# A Nanobody Against an Actinomycetota Toxin: Reading the Interface

How does a protein grip a surface where oily side chains lie among charged ones? Covering a hydrocarbon or an aromatic ring releases water and is usually favorable, but covering a polar group has a cost unless that group finds a new partner. A binder has to settle both accounts with side chains that also fit the available space.

Our target, the cytotoxic translational repressor of a toxin-antitoxin stability system from Actinomycetota, presents such a surface. Our binder is a nanobody of 126 residues.

Target sequence: MPTFETTPRFDRDFKKLTAEDRARFLKVVWDQFIPDLAAGRFRPGLRVKRVQGAPGVYEMTWAPDGRATWQYGPEQQPGTPHVIWRRVGTHAIFDPGPP

Starting nanobody: EVQLVESGGGVVQPGGSLRLSCAASGFTFSKNAMYWYRQAAGIERELIASIFSDGSPYYVKSVKGRFTISRDNSENTMYLQMNSLRAEDTGLYYCAKRAGGNEFVDFLNRGPPDYWGQGTLVTVSS

Structure prediction before any mutation:
């Protein structure tokens, strides 16, 4: 079972989302991101990729203009991915960054 | 000491409504996400709804549109308004809380919550 933490900036980003966007993001993470992370592969619809110019940072898509970024951290349980959420919002989270 | 006390369960006909309450103490309620679970006879407790400290809700598919979760941070109380009740809604209803310091991370934790109330029985019968 994957483990998670967040950065202070993610927490601020999350609180700035509308209630509708928070619900949408949570649903995508619960229904798609977590199962795919646990299975070791991400479905195409999440559009997971490395963030250019930010080594070790990945992005995913949860809405047409909805983006979130994360990095992997030290495993809390051996063999289990640990994800540190960095940003959530629109494509604007990439500028001024950091993503 | 964390304490969670549910109330408001009872017997109701199909199509009826009930409002459950969860009185909380022993922690800073206003900073914590809260959860409603239910347990039908012979099965494991299942998440049905959760509510973040700011009032943002999450519902599982089977109750979305029929149940409304809410909270009153000044009264340290969480509520579950259950409308259009069906026979399959029969069970023990629990409020719950996780021990973690980050409510988003707590929400993503798929394991059982750390703290539970005693449960309140809801029976939907014709």

Every structure and every effect discussed here comes from computation, with nothing measured at the bench. Residues are numbered sequentially along each chain, without an antibody numbering scheme. Each step makes one or two mutations in the template, meaning the best nanobody so far, and these fall in the binding loops CDR2 and CDR3.

## CDR3 and the surface around target Trp30

In which direction does predicted binding move when we make L108N and R110S together?

Prediction: Sharply downward. In the template's CDR3, Leu108 lies against target Phe4, Val29 and Ile34, while Arg110 rests on target Met1 and Trp30 and hydrogen bonds to the Trp30 backbone. The variant has no dependable pose. Two small polar side chains probably cover this oily surface poorly, but we cannot divide the blame between them.

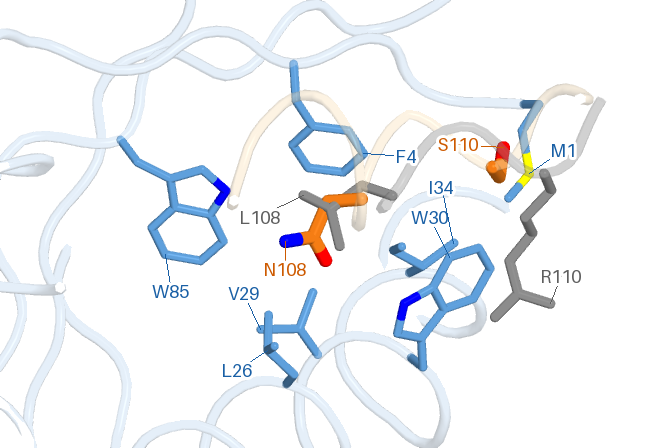
L108N and R110S near target Met1, Phe4, Val29 and Trp30, with old side chains in gray, new ones in orange and target residues in blue. These views use one predicted model apiece and draw its polar contacts as dashes; the text counts only contacts that most of the models share.

Is modelled binding preserved with R110Y?

Prediction: No, it is reduced. Binder Tyr110 still touches target Met1 and Trp30 and also reaches Ile34, but the hydrogen bond to the target backbone is gone. The extra packing apparently does not make up for replacing a flexible, polar-tipped chain with a rigid ring.

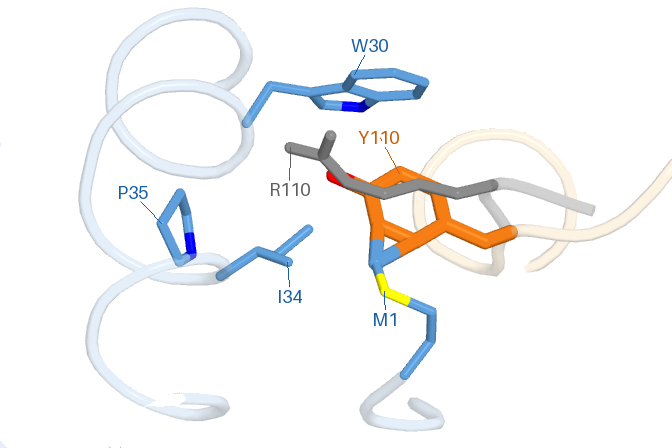
R110Y beside target Met1, Trp30, Ile34 and Pro35.

Is the variant carrying N102L and L108H expected to be a poorer binder than the template?

Prediction: Yes, a far poorer one. Binder Asn102, in CDR3, hydrogen bonds to target Thr6 and Asp11, which a leucine side chain cannot do. Histidine, meanwhile, brings polar nitrogens to the hydrophobic site of binder Leu108. Either change could be responsible, and the complex is too uncertain for us to read new contacts.

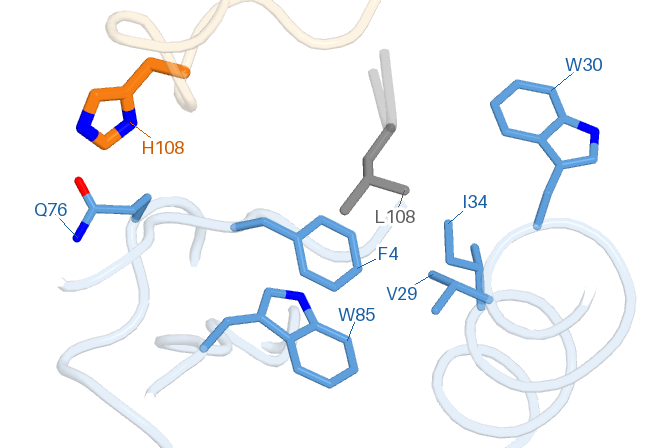
L108H, with the variant laid onto the earlier design's pose, near target Phe4, Val29, Trp30 and Ile34.

Should R110V go into a round of affinity maturation?

Prediction: No, it seems to undermine binding. The variant cannot be placed on the target with confidence. Valine is short and branches next to the backbone, so it plausibly lacks the reach that lets arginine lie along target Met1 and Trp30, and its side chain offers no hydrogen bond.

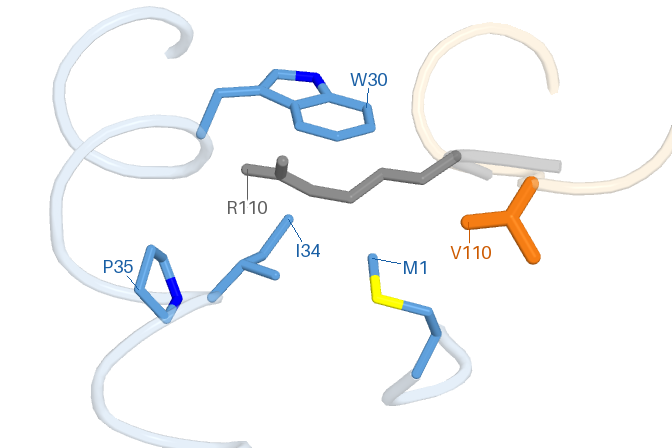
R110V with target Met1, Trp30 and Ile34.

## The aromatic residues of CDR3 and their neighbors

For computed binding, is F107K an upgrade or a downgrade?

Prediction: A large downgrade. Binder Phe107 sits against Leu26 and Trp30 on a target helix, and with lysine there no convincing arrangement emerges. We can infer that a charged amine on a narrow chain is a poor substitute for a broad ring between two hydrophobic neighbors.

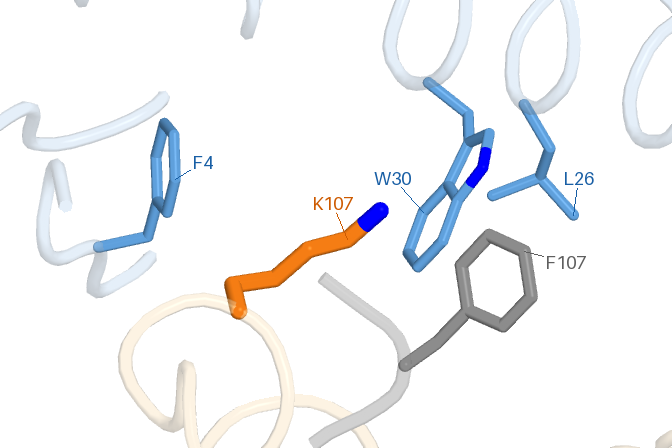
F107K, superimposed on the earlier design's pose, with target Phe4, Leu26 and Trp30.

Do we expect the F104Q variant to bind the target worse?

Prediction: Yes, much worse. Binder Phe104 occupies a pocket lined by target Thr6, Phe10, Phe14, Phe25, Leu26 and Trp85. Glutamine would have to shed water from its amide to enter these largely aromatic surroundings. That is a likely cost, although the variant yields no reliable structure to inspect.

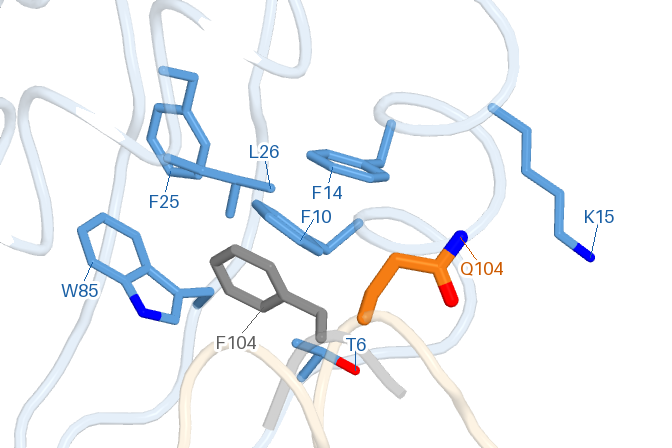
F104Q among target Phe10, Phe14, Phe25, Leu26 and Trp85.

Which way does modelled binding shift with S56Y and L108W?

Prediction: Steeply downward. Binder Ser56, in CDR2, only grazes target Arg22, whereas binder Leu108 is already nestled against target Phe4, Val29 and Ile34. Both replacements add considerable bulk, so crowding is a reasonable guess. With two mutations and an unresolved pose, we cannot say where the trouble lies.

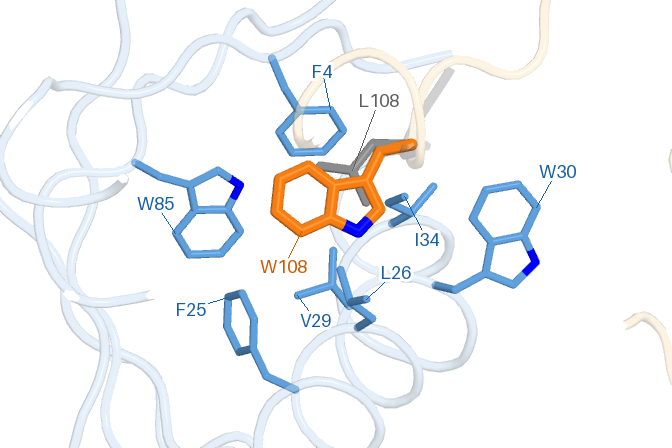
L108W near target Phe4, Val29, Trp30, Ile34 and Trp85.

Does predicted binding hold up under R110L?

Prediction: No, it is greatly reduced. Leucine might look like a natural partner for target Met1 and Trp30, yet the variant finds no trustworthy placement. Like valine, it lacks arginine's length and polar end, which suggests that hydrophobicity alone is insufficient here.

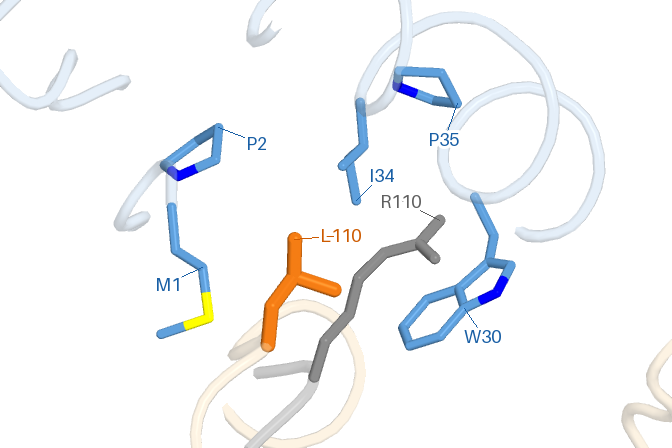
R110L alongside target Met1, Pro2, Trp30 and Ile34.

Does F104T make a poorer predicted binder than the template?

Prediction: Yes, a poorer binder. Binder Thr104 touches only Phe10 and Phe14 of the target pocket, presumably leaving it underfilled. Other contacts shift as well: binder Val105 gains target Thr6, and binder Phe52 loses target Leu26. Binder Leu108 trades target Ile34 for Leu26 and forms a backbone hydrogen bond to target Trp30, but these adjustments evidently fall short of replacing the ring.

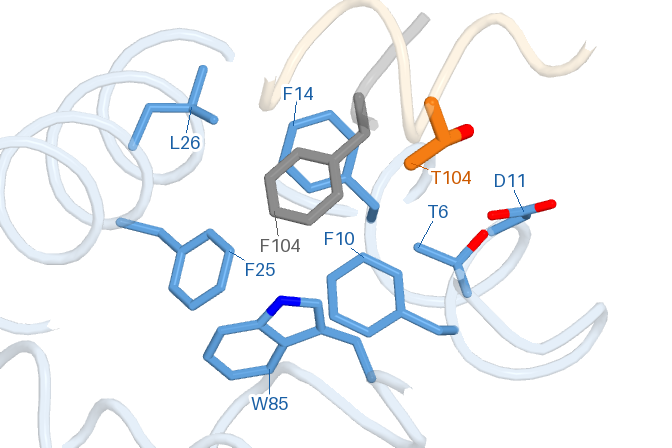
F104T surrounded by target Thr6, Phe10, Phe14, Phe25 and Trp85.

## The patches at target Arg22 and Phe4

Would you take D54W into affinity maturation?

Prediction: It is optional, as binding seems unaffected. Binder Asp54, in CDR2, forms a salt bridge with target Arg22. Tryptophan gives up the charge pairing but lies against target Phe14, Ala19 and Arg22, so the new packing may roughly repay the loss. The template keeps Asp54.

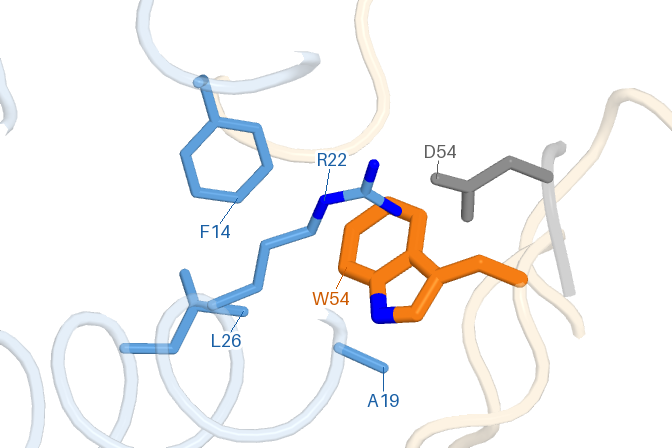
D54W next to target Phe14, Ala19, Arg22 and Leu26.

Is L108F an upgrade or a downgrade for modelled binding?

Prediction: Neither, it is a sideways move. Binder Phe108 keeps target Phe4 and Val29, leaves Ile34, and extends to Phe10, Phe25, Leu26 and Trp85. Binder Tyr58, Val105 and Asn109 also gain contacts. However, binder Phe104 loses target Thr6, Phe10 and Phe25, as though the two rings compete for one pocket. The starting design remains our template.

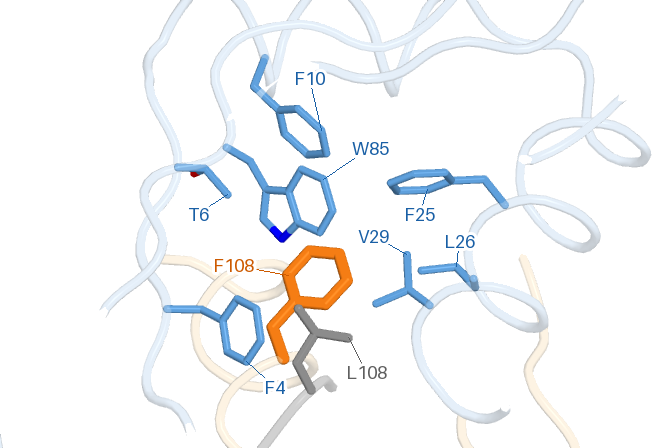
L108F among target Phe4, Phe10, Phe25, Val29 and Trp85.

Is a variant with D54E and I108 in place of leucine, that is, D54E plus L108I, expected to bind worse?

Prediction: No, better. Binder Glu54 only brushes target Arg22, where aspartate makes a salt bridge, and binder Ile108 touches target Phe4 and Ile34 but no longer Val29. These contacts do not explain the gain, and neither mutation can be credited separately. Both enter the template.

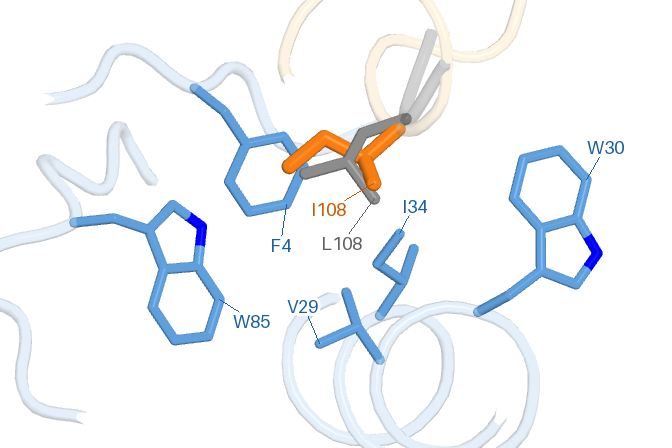
L108I with target Phe4, Val29, Trp30 and Ile34.

## CDR3 along the target's N-terminal region

In which direction do F104Y and V105K together take computed binding?

Prediction: Far downward. Tyrosine adds a hydroxyl to the binder ring that fills the aromatic pocket, and lysine replaces binder Val105, which lies on target Phe4 and Glu5. One might expect lysine to pair with that glutamate, but no credible pose is available to show it. Burying either new polar group could be costly.

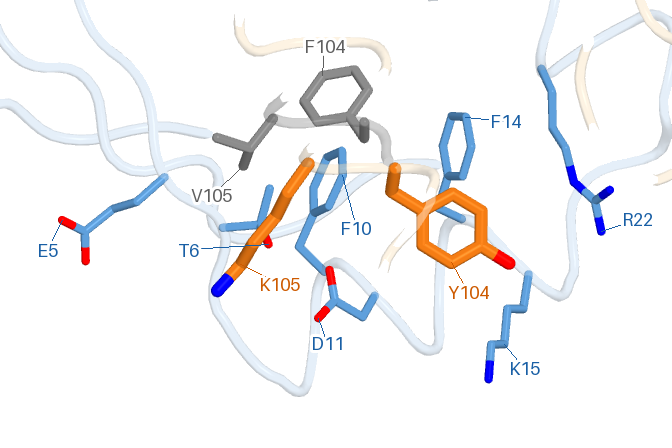
F104Y and V105K near target Glu5, Thr6, Phe10 and Phe14.

Is predicted binding maintained with R110N?

Prediction: No, it is reduced. In this template, Arg110 contacts target Met1, Trp30 and Ile34 and bonds to the Trp30 backbone. Asparagine scarcely reaches target Met1, and binder Leu47 and Phe107 both lose their hold on target Trp30. A polar group on so short a stalk seems inadequate.

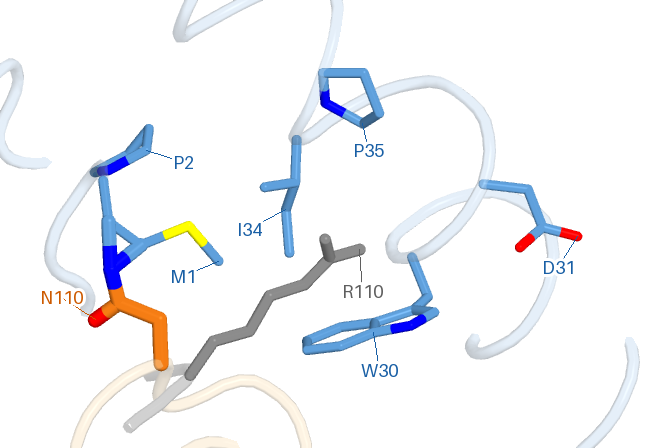
R110N beside target Met1, Trp30, Asp31 and Ile34.

Is the R110K variant modelled as a poorer binder than the template?

Prediction: No, an equivalent one. Lysine retains both the packing against target Trp30 and the bond to its backbone. Contacts with target Met1 and Ile34 disappear, as does a hydrogen bond from binder Tyr58 to target Asp31. A long chain with a polar end appears to supply what matters most, and Arg110 stays in the template.

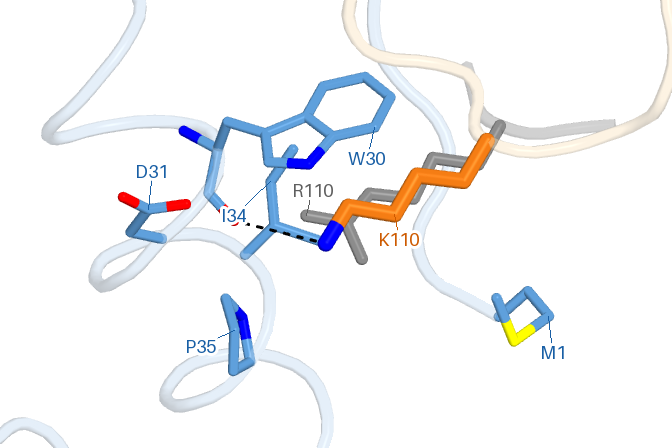
R110K near target Met1, Trp30 and Asp31.

## CDR2 and CDR3 around the helix bearing target Leu26

Does S56I belong in an affinity-maturation round?

Prediction: Yes, it seems to boost binding. In the current template, Ser56 touches target Arg22 and hydrogen bonds to it. Isoleucine instead settles against target Ala23 and Leu26. Covering this nonpolar part of the helix is plausibly worth more than a hydrogen bond for which water can compete. Ile56 joins the template.

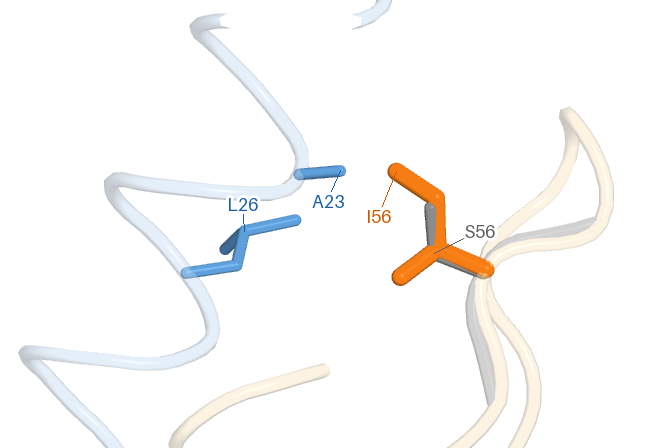
S56I, with the old binder laid onto the new pose, beside target Ala23 and Leu26.

For predicted binding, does R110Q count as an upgrade or a downgrade?

Prediction: An upgrade. In the template that carries Ile56, Arg110 touches target Met1, Trp30 and Ile34 but no longer shows its hydrogen bond. Glutamine keeps the Met1 and Trp30 contacts. The backbone of binder Phe107 gains a hydrogen bond to target Trp30, while binder Leu47 loses contact with that residue. Glutamine, longer than asparagine and still polar, may preserve the packing while letting the loop sit more favorably. We carry Gln110 forward.

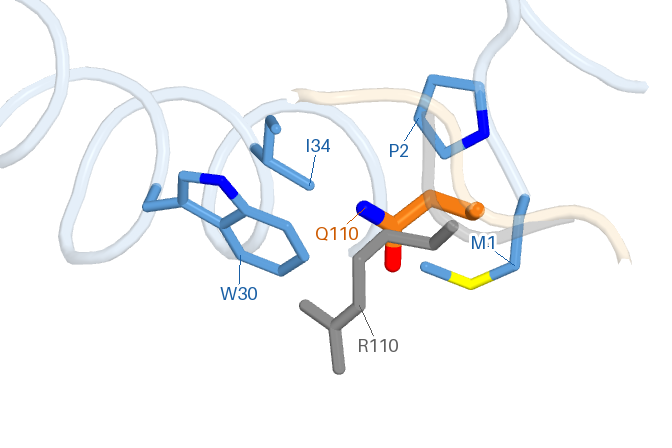
R110Q with target Met1, Pro2, Trp30 and Ile34.

Should we expect worse binding from F52I together with F107L?

Prediction: Yes, far worse. Binder Phe52, in CDR2, rests on target Phe14 and Leu26, whereas isoleucine there makes no consistent contact. Binder Leu107 keeps target Leu26 but loses both the packing and the backbone hydrogen bond with target Trp30. Binder Ile56 also slips off target Leu26. The smaller side chains seem unable to span what the rings cover, though their separate costs are unknown.

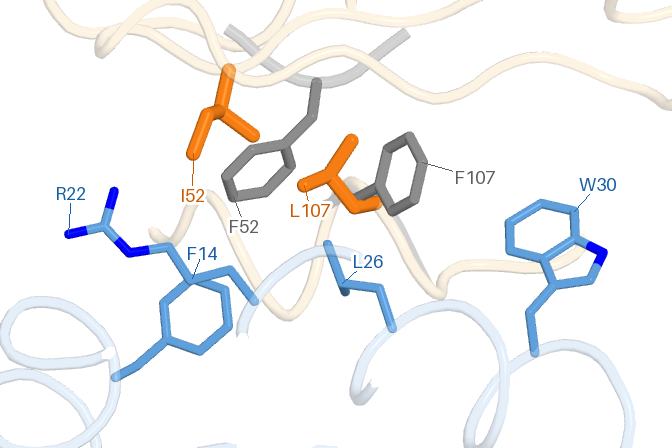
F52I and F107L near target Phe14, Arg22, Leu26 and Trp30.

What is the direction of any change in modelled binding with F104L?

Prediction: Downward, by a large margin. Leucine touches target Phe10, Phe14 and Leu26 but misses Thr6, Phe25 and Trp85. Binder Asn109 gains packing and a hydrogen bond at target Phe4, while binder Phe107 loses its backbone bond to target Trp30. The pocket apparently needs phenylalanine's size and flat shape as well as its hydrophobicity.

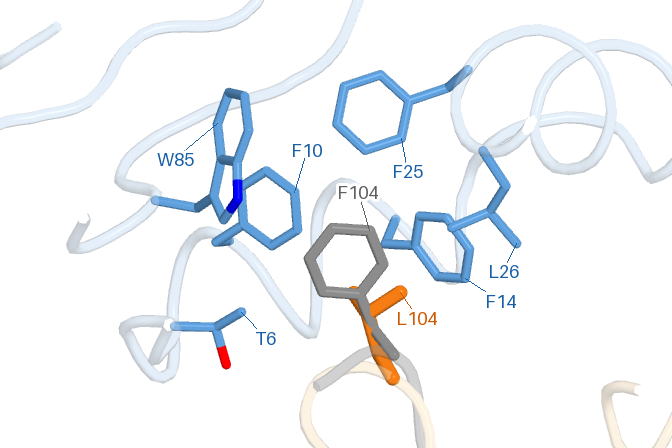
F104L among target Thr6, Phe10, Phe14, Phe25, Leu26 and Trp85.

## The whole interface

The best design carries D54E, S56I, L108I and R110Q. It is predicted to bind far better than the starting nanobody, and its interface is modelled with confidence.

Final nanobody: EVQLVESGGGVVQPGGSLRLSCAASGFTFSKNAMYWYRQAAGIERELIASIFSEGIPYYVKSVKGRFTISRDNSENTMYLQMNSLRAEDTGLYYCAKRAGGNEFVDFINQGPPDYWGQGTLVTVSS

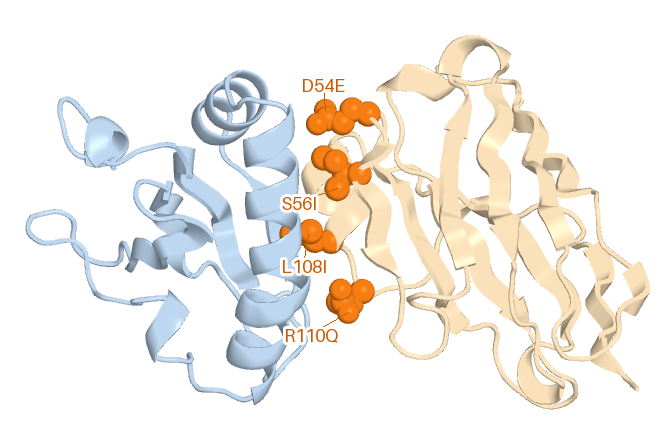
The final complex, with the target in pale blue, the binder in pale orange and the side chains that differ from the start as orange spheres.

So what does this target want? The predictions favor an aromatic center, with binder Phe104 filling the pocket around target Phe10, Phe14, Phe25 and Trp85, and binder Phe107 spanning target Leu26 and Trp30. Beside them, position 108 accepts leucine, isoleucine or phenylalanine against target Phe4. Binder Phe52, Asn102 and Val105 also look worth keeping, although each is changed only as part of a pair.

Around that center, the predictions favor isoleucine at binder position 56, against target Ala23 and Leu26. Position 54 is more permissive: tryptophan is tolerated, and Glu54 forms a salt bridge with target Arg22 in the final model. Binder position 110 suits a flexible side chain with enough reach and a polar tip, with glutamine preferred and arginine or lysine serviceable.

The predictions argue against smaller or more polar residues at binder position 104, lysine at 107, and short, purely hydrophobic or aromatic side chains at 110. Paired mutations also cast doubt on polar residues or tryptophan at 108.